Substitutions in a nanobody directed at Cas2

The target was the bacterial CRISPR-associated endoribonuclease Cas2.

Target sequence: MSMTVVVTRNVSARVRGFLASAMLEVAPGVYTAPRISPAVRERVWAVLSDWFPNEDEASIVMVYQQRDLAGGQAVLTLGSPPIDFVEVDGLVLARRNPSCTER

Starting nanobody, numbered sequentially rather than by an antibody scheme: QLQLVESGGGLVQAGGSLRLSCTASGSIFYMGWFRQGPGKEREFVASILWDGDNAYYADSVKGRFTISRDNAKNTLYLQMNSLKSEDTAVYYCAAIPDSLDDPPSDHWGKGTRVTVSS

Folding the sequences together gives this model.
């Protein structure tokens, strides 16, 4: 079991209630679960993904430990561009989507 | 297939109390109560993860309503106290099944009507 963090913006009371039932809200829109099982985490993300089309101008980001990925973490997004991590000479760097040219 | 049956609605005087029940026919990951008042959109009331102890409430009902569950009866409850006329609505139970093979879409009951008279 590992730390999972969910960061939200502009989500509905339904989404906030769901996340607050599964995680601890440590700041407005920021939820943490230090010992969530992979099965529960995956179900939480599946629910958020299913509900997300009904949200208006919202974004949701989930971060959790994943040792077999570059950077040792997985970053899942809804309503925002994906972020890749790459390893170069033992350093972990964040890479934005190359097609994104705006600030 | 997850089925949800609400009960316990009715007519009650302002200041009174009512207890709603929702019985599910299957494994549950998450359950909650929603309501739709006359001419209004459906709104969130309260929710709980089935295996968790954390309950979450909409601000409009916090302190007056209590959500709880009985795992042996596969039943969710909503204890509504200090009822006000603005609590008049059809109350819906919603659930997400605890099955990795099922889509995580909401399942809804048919609703139970609560009318608060002055």
């Amino acid at each position: 079991m590992s730390m999972t963090v969910v960061v939200t913006r502009n989500v509905s009371a339904r989404v906030r209630g769901f996340l607050a039932s599964a995680m601890l809200e440590v700041a407005p829109g920021v939820y943490t679960a230090p010992r969530i099982s992979p099965a529960v985490r995956e179900r939480v993300w599946a629910v958020l993904s299913d509900w997300f089309p009904n949200e208006d101008e919202a974004s949701i980001v989930m971060v959790y430990q994943q040792r077999d990925l570059a950077g040792g973490q997985a970053v899942l997004t809804l309503g925002s561009p994906p972020i890749d991590f790459v390893e170069v000479d033992g350093l972990v760097l964040a890479r934005r989507n190359p097609s994104c040219t705006e600030r | 297939q997850l089925q949800l049956v609400e009960s316990g609605g009715g007519l009650v005087q302002a200041g009174g109390s009512l207890r709603l029940s929702c019985t599910a026919s299957g494994s549950i990951f998450y359950m909650g109560w929603f309501r739709q008042g006359p001419g209004k959109e459906r709104e969130f009331v309260a929710s709980i993860l089935w295996d968790g102890d954390n309950a979450y409430y909409a601000d409009s009902v916090k302190g007056r309503f209590t959500i709880s569950r009985d795992n042996a009866k596969n039943t969710l409850y909503l204890q509504m106290n200090s009822l006000k006329s603005e609590d008049t609505a059809v109350y819906y139970c919603a659930a997400i099944p605890d099955s990795l093979d099922d889509p995580p879409s909401d399942h809804w009951g048919k609703g139970t009507r609560v009318t608060v008279s002055s």

All structures were computed rather than measured, so every effect on binding is a prediction.

1. The first variant combined p.Asp51Asn and p.Asp106Leu. Binder Asp51 had no persistent target contact, whereas Asp106 formed a salt bridge with target Arg14 and both hydrogen-bonded to and lay against target Trp51. The prediction was essentially unchanged binding, and the starting design remained the incumbent. Asn51 found no partner, while Leu106 rested against Arg14 and Trp51, so nonpolar contact may have offset the lost polar bonds.

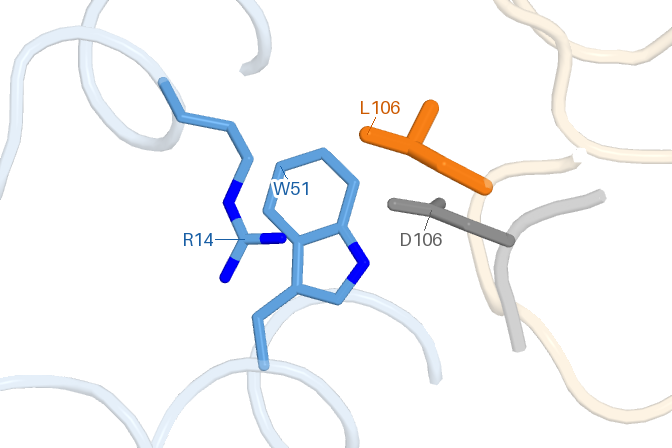
The p.Asp106Leu site, with the old side chain gray, the new one orange, and target Arg14 and Trp51 blue. Dashes in these pictures mark polar contacts in a single prediction; the description keeps to bonds found in a majority of the models.

2. In p.Phe29Trp with p.Ser99Gln, the original phenylalanine touched target Phe18, Val40 and Arg43, and the serine backbone hydrogen-bonded to Arg43. Per the model, the pair probably lowered affinity. No reliable binding geometry emerged; the larger indole may have been hard to accommodate, but neither substitution was tested alone.

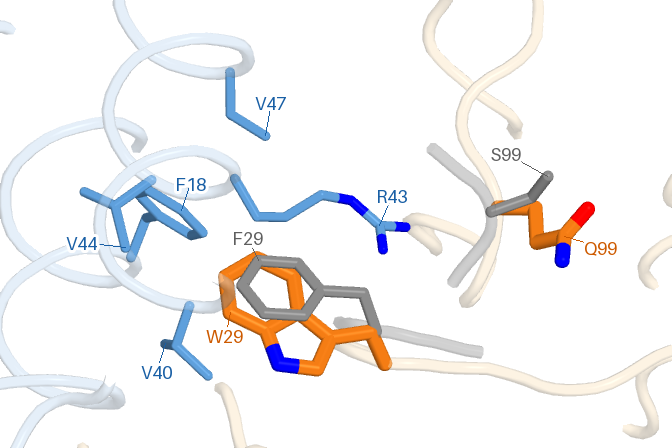
Substitutions p.Phe29Trp and p.Ser99Gln near target Phe18, Val40 and Arg43.

3. Substitutions p.Tyr30Ile and p.Ser105Thr replaced a tyrosine lying against target Phe18 and a serine that grazed target Asp50. Introduced into the binder, they compromised predicted affinity. The complex could not be modelled with confidence, leaving the loss of aromatic contact as only a possible cause.

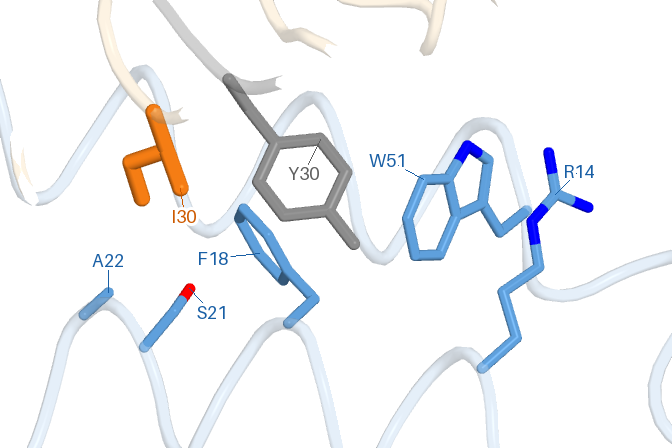
Substitution p.Tyr30Ile near target Phe18, Ser21 and Trp51.

4. Next, p.Pro104Thr accompanied p.Asp106Leu. The proline sat on target Ala46, Val47 and Asp50, and the aspartate bonded to target Arg14 and Trp51. With the incumbent as the baseline, the pair raised predicted affinity and was carried forward. Thr104 kept the proline's contacts and added hydrogen bonds to Asp50 and, through its own backbone, Trp51, while Leu106 lay against Arg14 and Trp51. Target Arg43 lost its bond to binder Ser99 but gained a salt bridge with Asp98 and contact with Pro103 in the same binder loop. The new polar bonds plausibly helped, although the individual contributions were not separated.

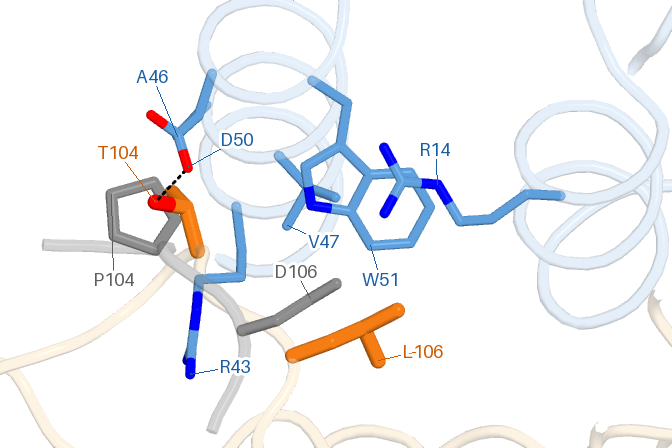
Substitutions p.Pro104Thr and p.Asp106Leu with target Arg14, Ala46, Val47, Asp50 and Trp51.

5. The pair p.Asp51Glu and p.Asn54Arg altered an aspartate without a stable partner and an asparagine touching target Ser21. The predicted result was enhanced binding, and this variant became the incumbent. Glu51 remained unengaged, but Arg54 reached target Met23 and Leu24 and hydrogen-bonded to the Met23 backbone. Its longer reach offered a likely explanation, though the hydrogen bond did not appear in every later model and a contribution from Glu51 could not be excluded.

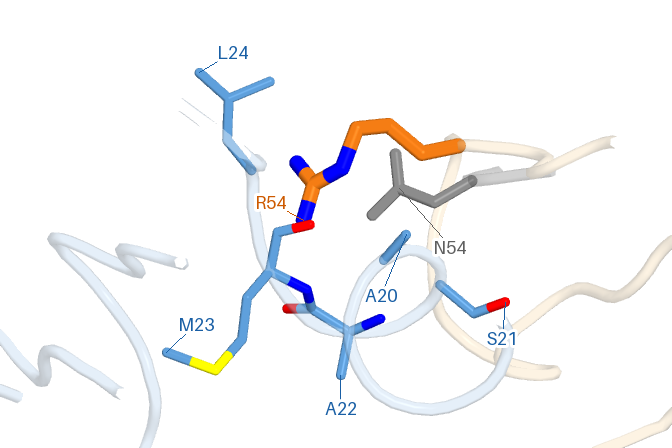
Substitution p.Asn54Arg beside target Ser21, Met23 and Leu24.

6. The single substitution p.Tyr56Ser removed a ring that lay across target Arg16, Gly17 and Ala20. According to the model, it probably boosted affinity greatly, and it joined the incumbent. Ser56 hydrogen-bonded to the Gly17 backbone and fitted against target Gly17, Ala20 and Ser21; contact between binder Leu106 and target Arg14 also reappeared. Glycine leaves a helix backbone exposed, and a short hydroxyl-bearing side chain was presumably well suited to approach it.

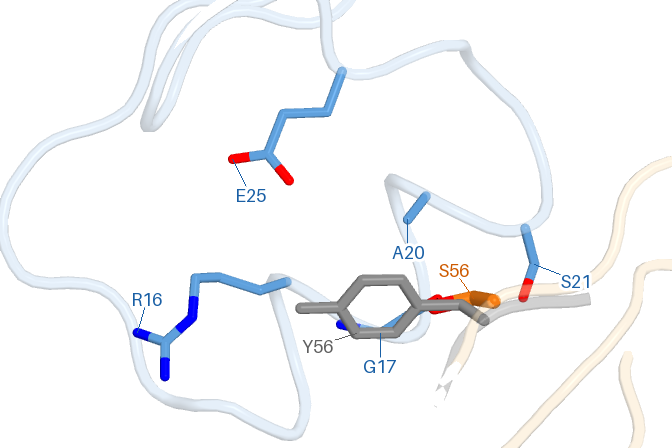
Substitution p.Tyr56Ser with target Arg16, Gly17, Ala20 and Ser21.

7. Substitutions p.Thr104Pro and p.Leu106Glu replaced the threonine bonded to target Asp50 and Trp51 and the leucine touching target Arg14 and Trp51. Once introduced, they severely compromised computed affinity. Glu106 formed a salt bridge with Arg14, but Pro104 retained only target Ala46 and Val47. Binder Asp98 lost its salt bridge, and Tyr30 and Ser56 lost contact with target Ser21, although Phe29 gained target Val40. The new ion pair apparently could not repay these losses.

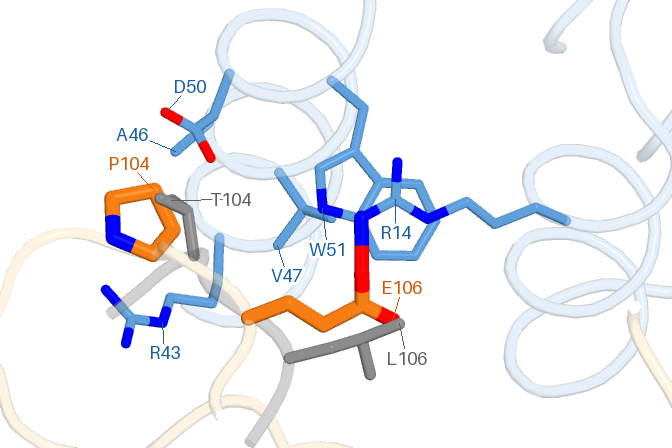
Substitutions p.Thr104Pro and p.Leu106Glu near target Arg14, Asp50 and Trp51.

8. In p.Tyr30Met with p.Ile96Met, the tyrosine had touched target Phe18 and Ser21, and the isoleucine target Val47 and Trp51. Relative to the incumbent, predicted affinity fell sharply. The binder could not be placed reliably. Flexible methionines may have been poor replacements for a rigid ring and a branched side chain.

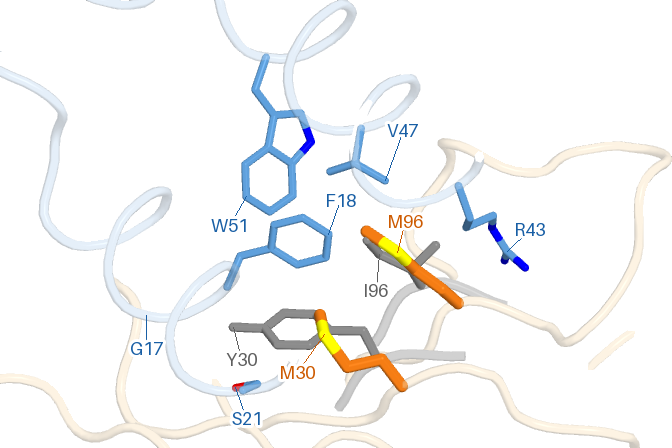
Substitutions p.Tyr30Met and p.Ile96Met among target Phe18, Ser21, Val47 and Trp51.

9. Substitution p.Thr104Lys changed only the threonine that sat on target Ala46, Val47 and Asp50 and bonded to Asp50 and Trp51. The prediction was reduced binding. Lys104 preserved the packing but lost the hydrogen bonds and formed no salt bridge with Asp50, suggesting that bonding geometry mattered more here than complementary charge.

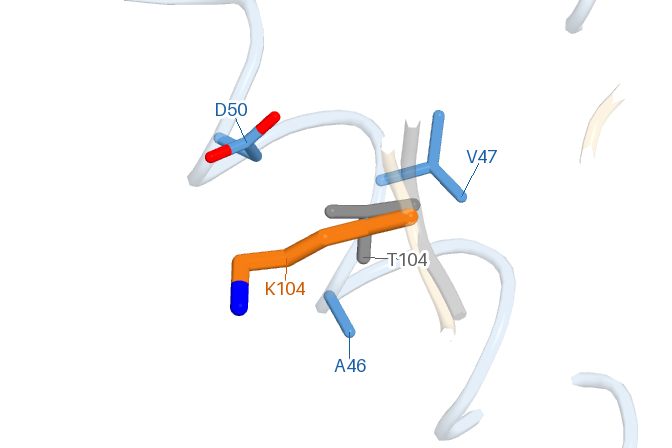
Substitution p.Thr104Lys beside target Ala46, Val47 and Asp50.

10. The pair p.Tyr30Arg and p.Pro103Glu replaced the tyrosine adjoining target Phe18 and Ser21 and the proline resting on target Arg43. Per the model, it probably lowered affinity substantially. No dependable arrangement of the complex was found, so contacts could not explain the result, although burying new charges is generally costly.

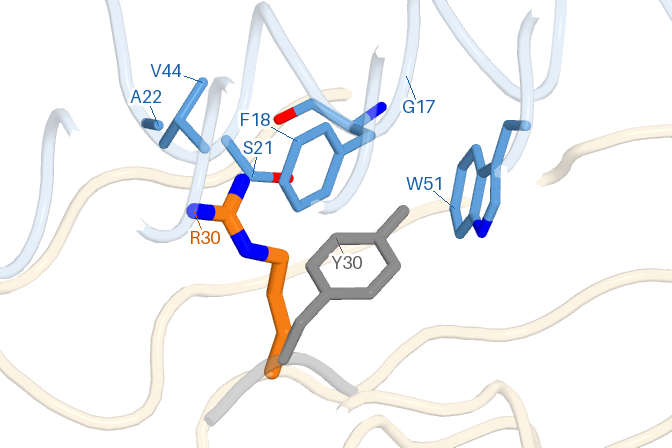
Substitution p.Tyr30Arg, overlaid on the incumbent's pose, near target Phe18 and Ser21.

11. Substitution p.Tyr30Ile was then made alone, removing the ring that met target Phe18 and Ser21. In this binder it gave a greatly compromised predicted affinity. The binding geometry was again uncertain, but the effect now belonged to position 30, where an aliphatic side chain apparently could not stand in for tyrosine.

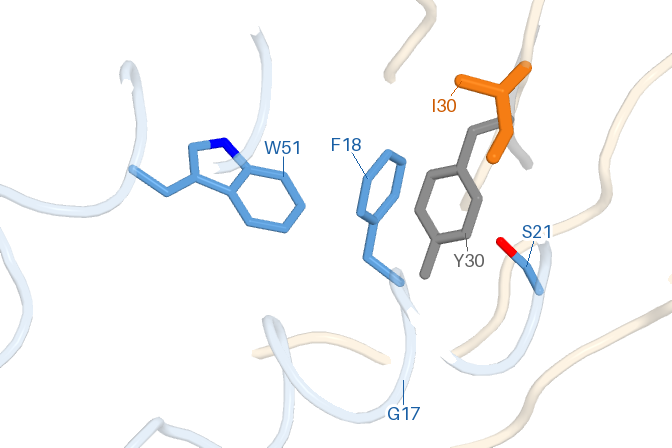
Substitution p.Tyr30Ile with target Gly17, Phe18, Ser21 and Trp51.

12. Together, p.Ser56Tyr and p.Thr104Lys replaced the serine bonded to target Gly17 and the threonine bonded to target Asp50 and Trp51. Against the incumbent baseline, they lowered computed affinity markedly. Tyr56 lay over target Arg16, Gly17 and Ala20, and Lys104 over target Ala46, Val47 and Asp50, but neither made hydrogen bonds. That loss was the likely cause, in agreement with variants 6 and 9.

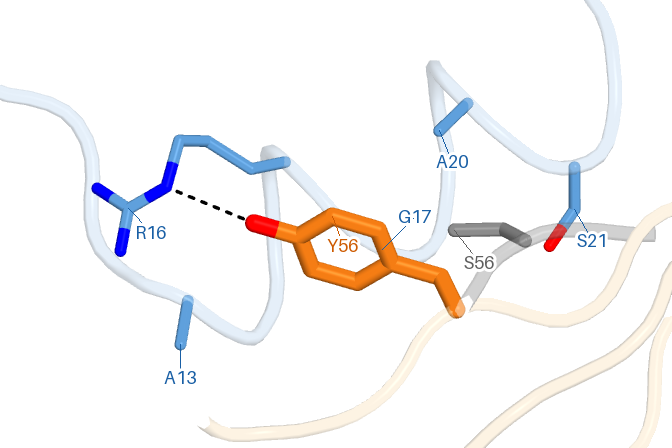
Substitution p.Ser56Tyr near target Arg16, Gly17 and Ala20.

13. Substitutions p.Phe29Gln and p.Leu49Arg exchanged a phenylalanine touching target Phe18 and Arg43 and a leucine touching target Ala22. Binding was predicted to be much reduced. The model settled on no trustworthy orientation; polar side chains may have suited these packing sites poorly, but the effect could not be assigned to either.

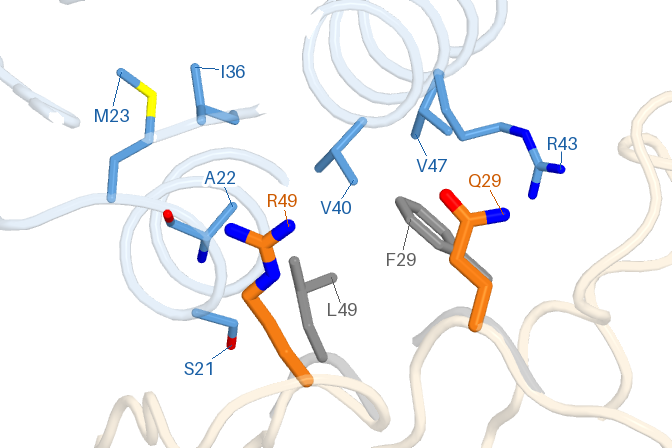
Substitutions p.Phe29Gln and p.Leu49Arg, overlaid on the incumbent's pose, near target Ala22, Val40 and Arg43.

14. In p.Ser56Tyr with p.Leu106Glu, the serine had bonded to target Gly17 and the leucine had leaned on target Arg14 and Trp51. The model indicated a probable large drop in affinity. Tyr56 hydrogen-bonded to target Arg16, while Arg14 gained a salt bridge with Glu106 and contact with binder Phe44. However, the Gly17 bond and the hydrogen bonds of binder Thr104 disappeared, and these seemed to be worth more than their replacements.

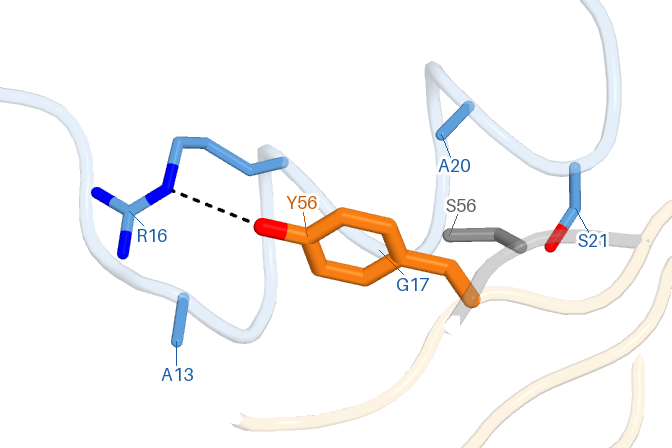
Substitution p.Ser56Tyr alongside target Ala13, Arg16, Gly17 and Ala20.

15. Substitution p.Ser56Val replaced the serine nestled against target Gly17, Ala20 and Ser21. Placed in the binder, it weakened predicted affinity. Val56 kept Ala20 and Ser21 but lost Gly17, and binder Ser47 lost its backbone bond to Ser21. Binder Arg54 gained bonds to the backbone of target Ala20 and Met23, and Ile96 reached target Phe18, yet a small side chain without a hydroxyl appeared insufficient.

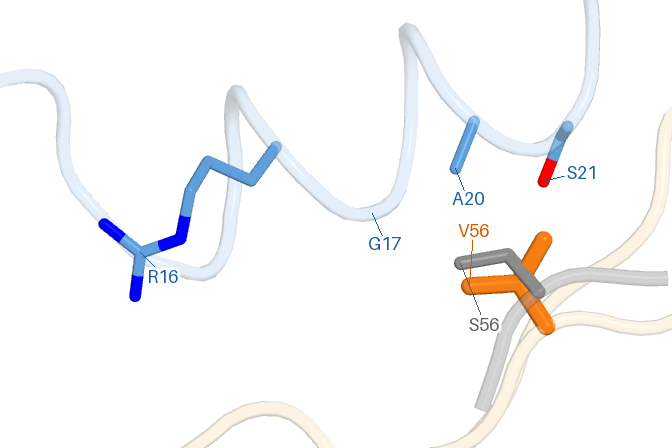
Substitution p.Ser56Val beside target Gly17, Ala20 and Ser21.

16. The pair p.Tyr30Leu and p.Arg54Tyr altered the tyrosine at target Phe18 and Ser21 and the arginine along target Met23 and Leu24. Compared with the incumbent, it lowered predicted affinity steeply. Leu30 kept only Phe18, and Tyr54 touched target Ala22 and Met23 but not Leu24. Either change could have contributed, although position 30 had already proved sensitive alone.

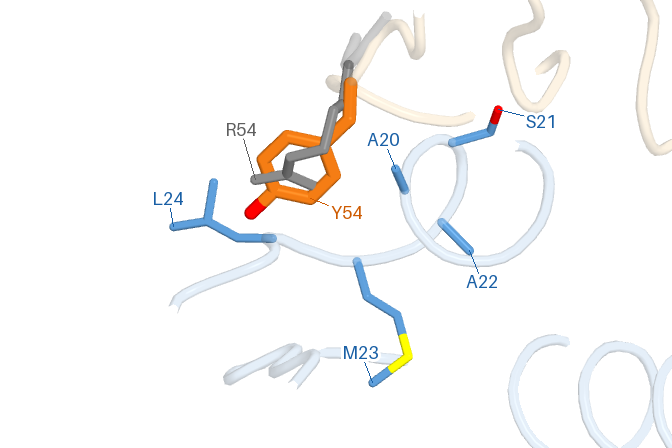
Substitution p.Arg54Tyr with target Ala22, Met23 and Leu24.

17. Substitution p.Thr104Ile exchanged the threonine bonded to target Asp50 and Trp51 for another β-branched residue. The prediction was greatly reduced binding. Ile104 still covered target Ala46, Val47 and Asp50 but made no hydrogen bonds, and binder Leu106 parted from target Arg14. As with proline and lysine, packing alone seemed inadequate.

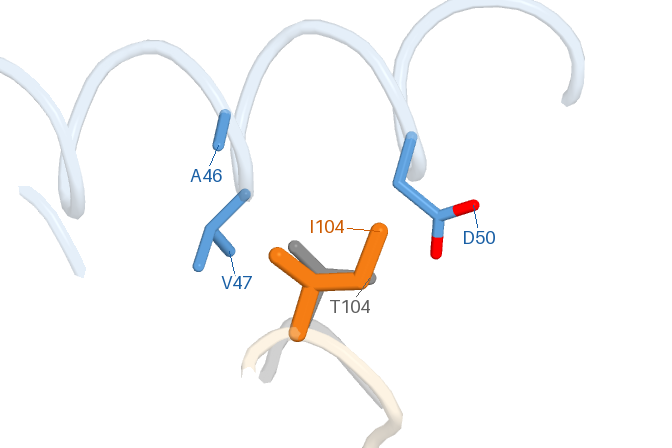
Substitution p.Thr104Ile near target Ala46, Val47 and Asp50.

18. Substitutions p.Pro103Leu and p.Ser105Tyr replaced the proline against target Arg43 and the serine that brushed target Asp50. Per the model, they probably lowered affinity, and the incumbent stood. The Leu103 backbone hydrogen-bonded to Arg43, while Tyr105 found no lasting partner. The contacts did not clearly explain the decline, though losing proline may have loosened the loop.

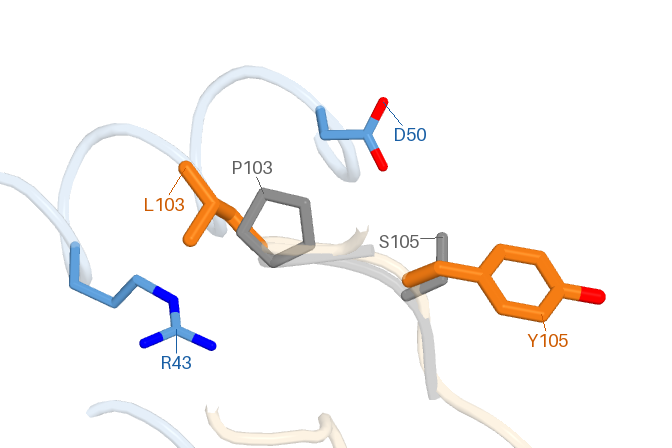
Substitutions p.Pro103Leu and p.Ser105Tyr with target Arg43 and Asp50.

The best design overall was variant 6, carrying p.Asp51Glu, p.Asn54Arg, p.Tyr56Ser, p.Pro104Thr and p.Asp106Leu. Its interface was modelled with confidence, and its predicted binding far exceeded that of the starting nanobody.

Final sequence: QLQLVESGGGLVQAGGSLRLSCTASGSIFYMGWFRQGPGKEREFVASILWEGDRASYADSVKGRFTISRDNAKNTLYLQMNSLKSEDTAVYYCAAIPDSLDDPTSLHWGKGTRVTVSS

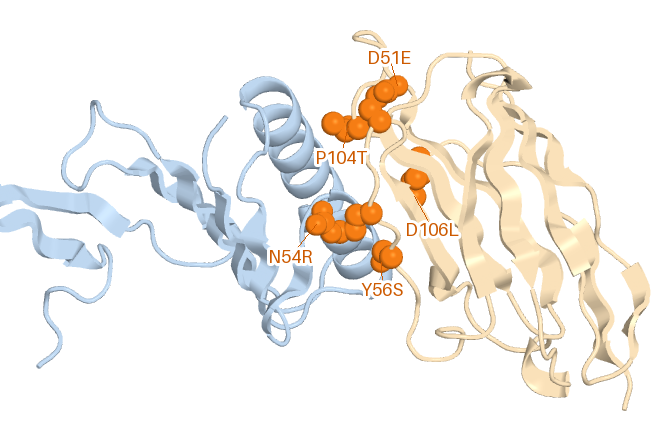
The final complex, with the target pale blue, the binder pale orange and the side chains that differ from the start as orange spheres.

The predictions favored small hydroxyl-bearing residues against the target's helices. Serine at binder position 56 bonded to the backbone of target Gly17, and threonine at 104 combined packing with bonds to target Asp50 and Trp51. Tyrosine was preferred at 30, against target Phe18 and Ser21. Single substitutions supported each of these preferences.

Evidence from paired substitutions, and therefore less certain, favored nonpolar binder residues elsewhere: Phe29 at target Phe18 and Arg43, Leu49 at Ala22, Ile96 at Val47 and Trp51, Pro103 at Arg43, and Leu106 at Arg14 and Trp51. It also favored the long binder Arg54 along target Met23 and Leu24. Binder Phe44, the hydrogen-bonding Ser47 and the salt-bridging Asp98 completed the interface but were never varied.

The predictions disfavored replacing Tyr30, placing bulky or nonpolar side chains at 56, and removing the hydroxyl at 104. Variants that gained a salt bridge to target Arg14 while giving up the hydrogen bonds at 104 were also expected to bind far more weakly.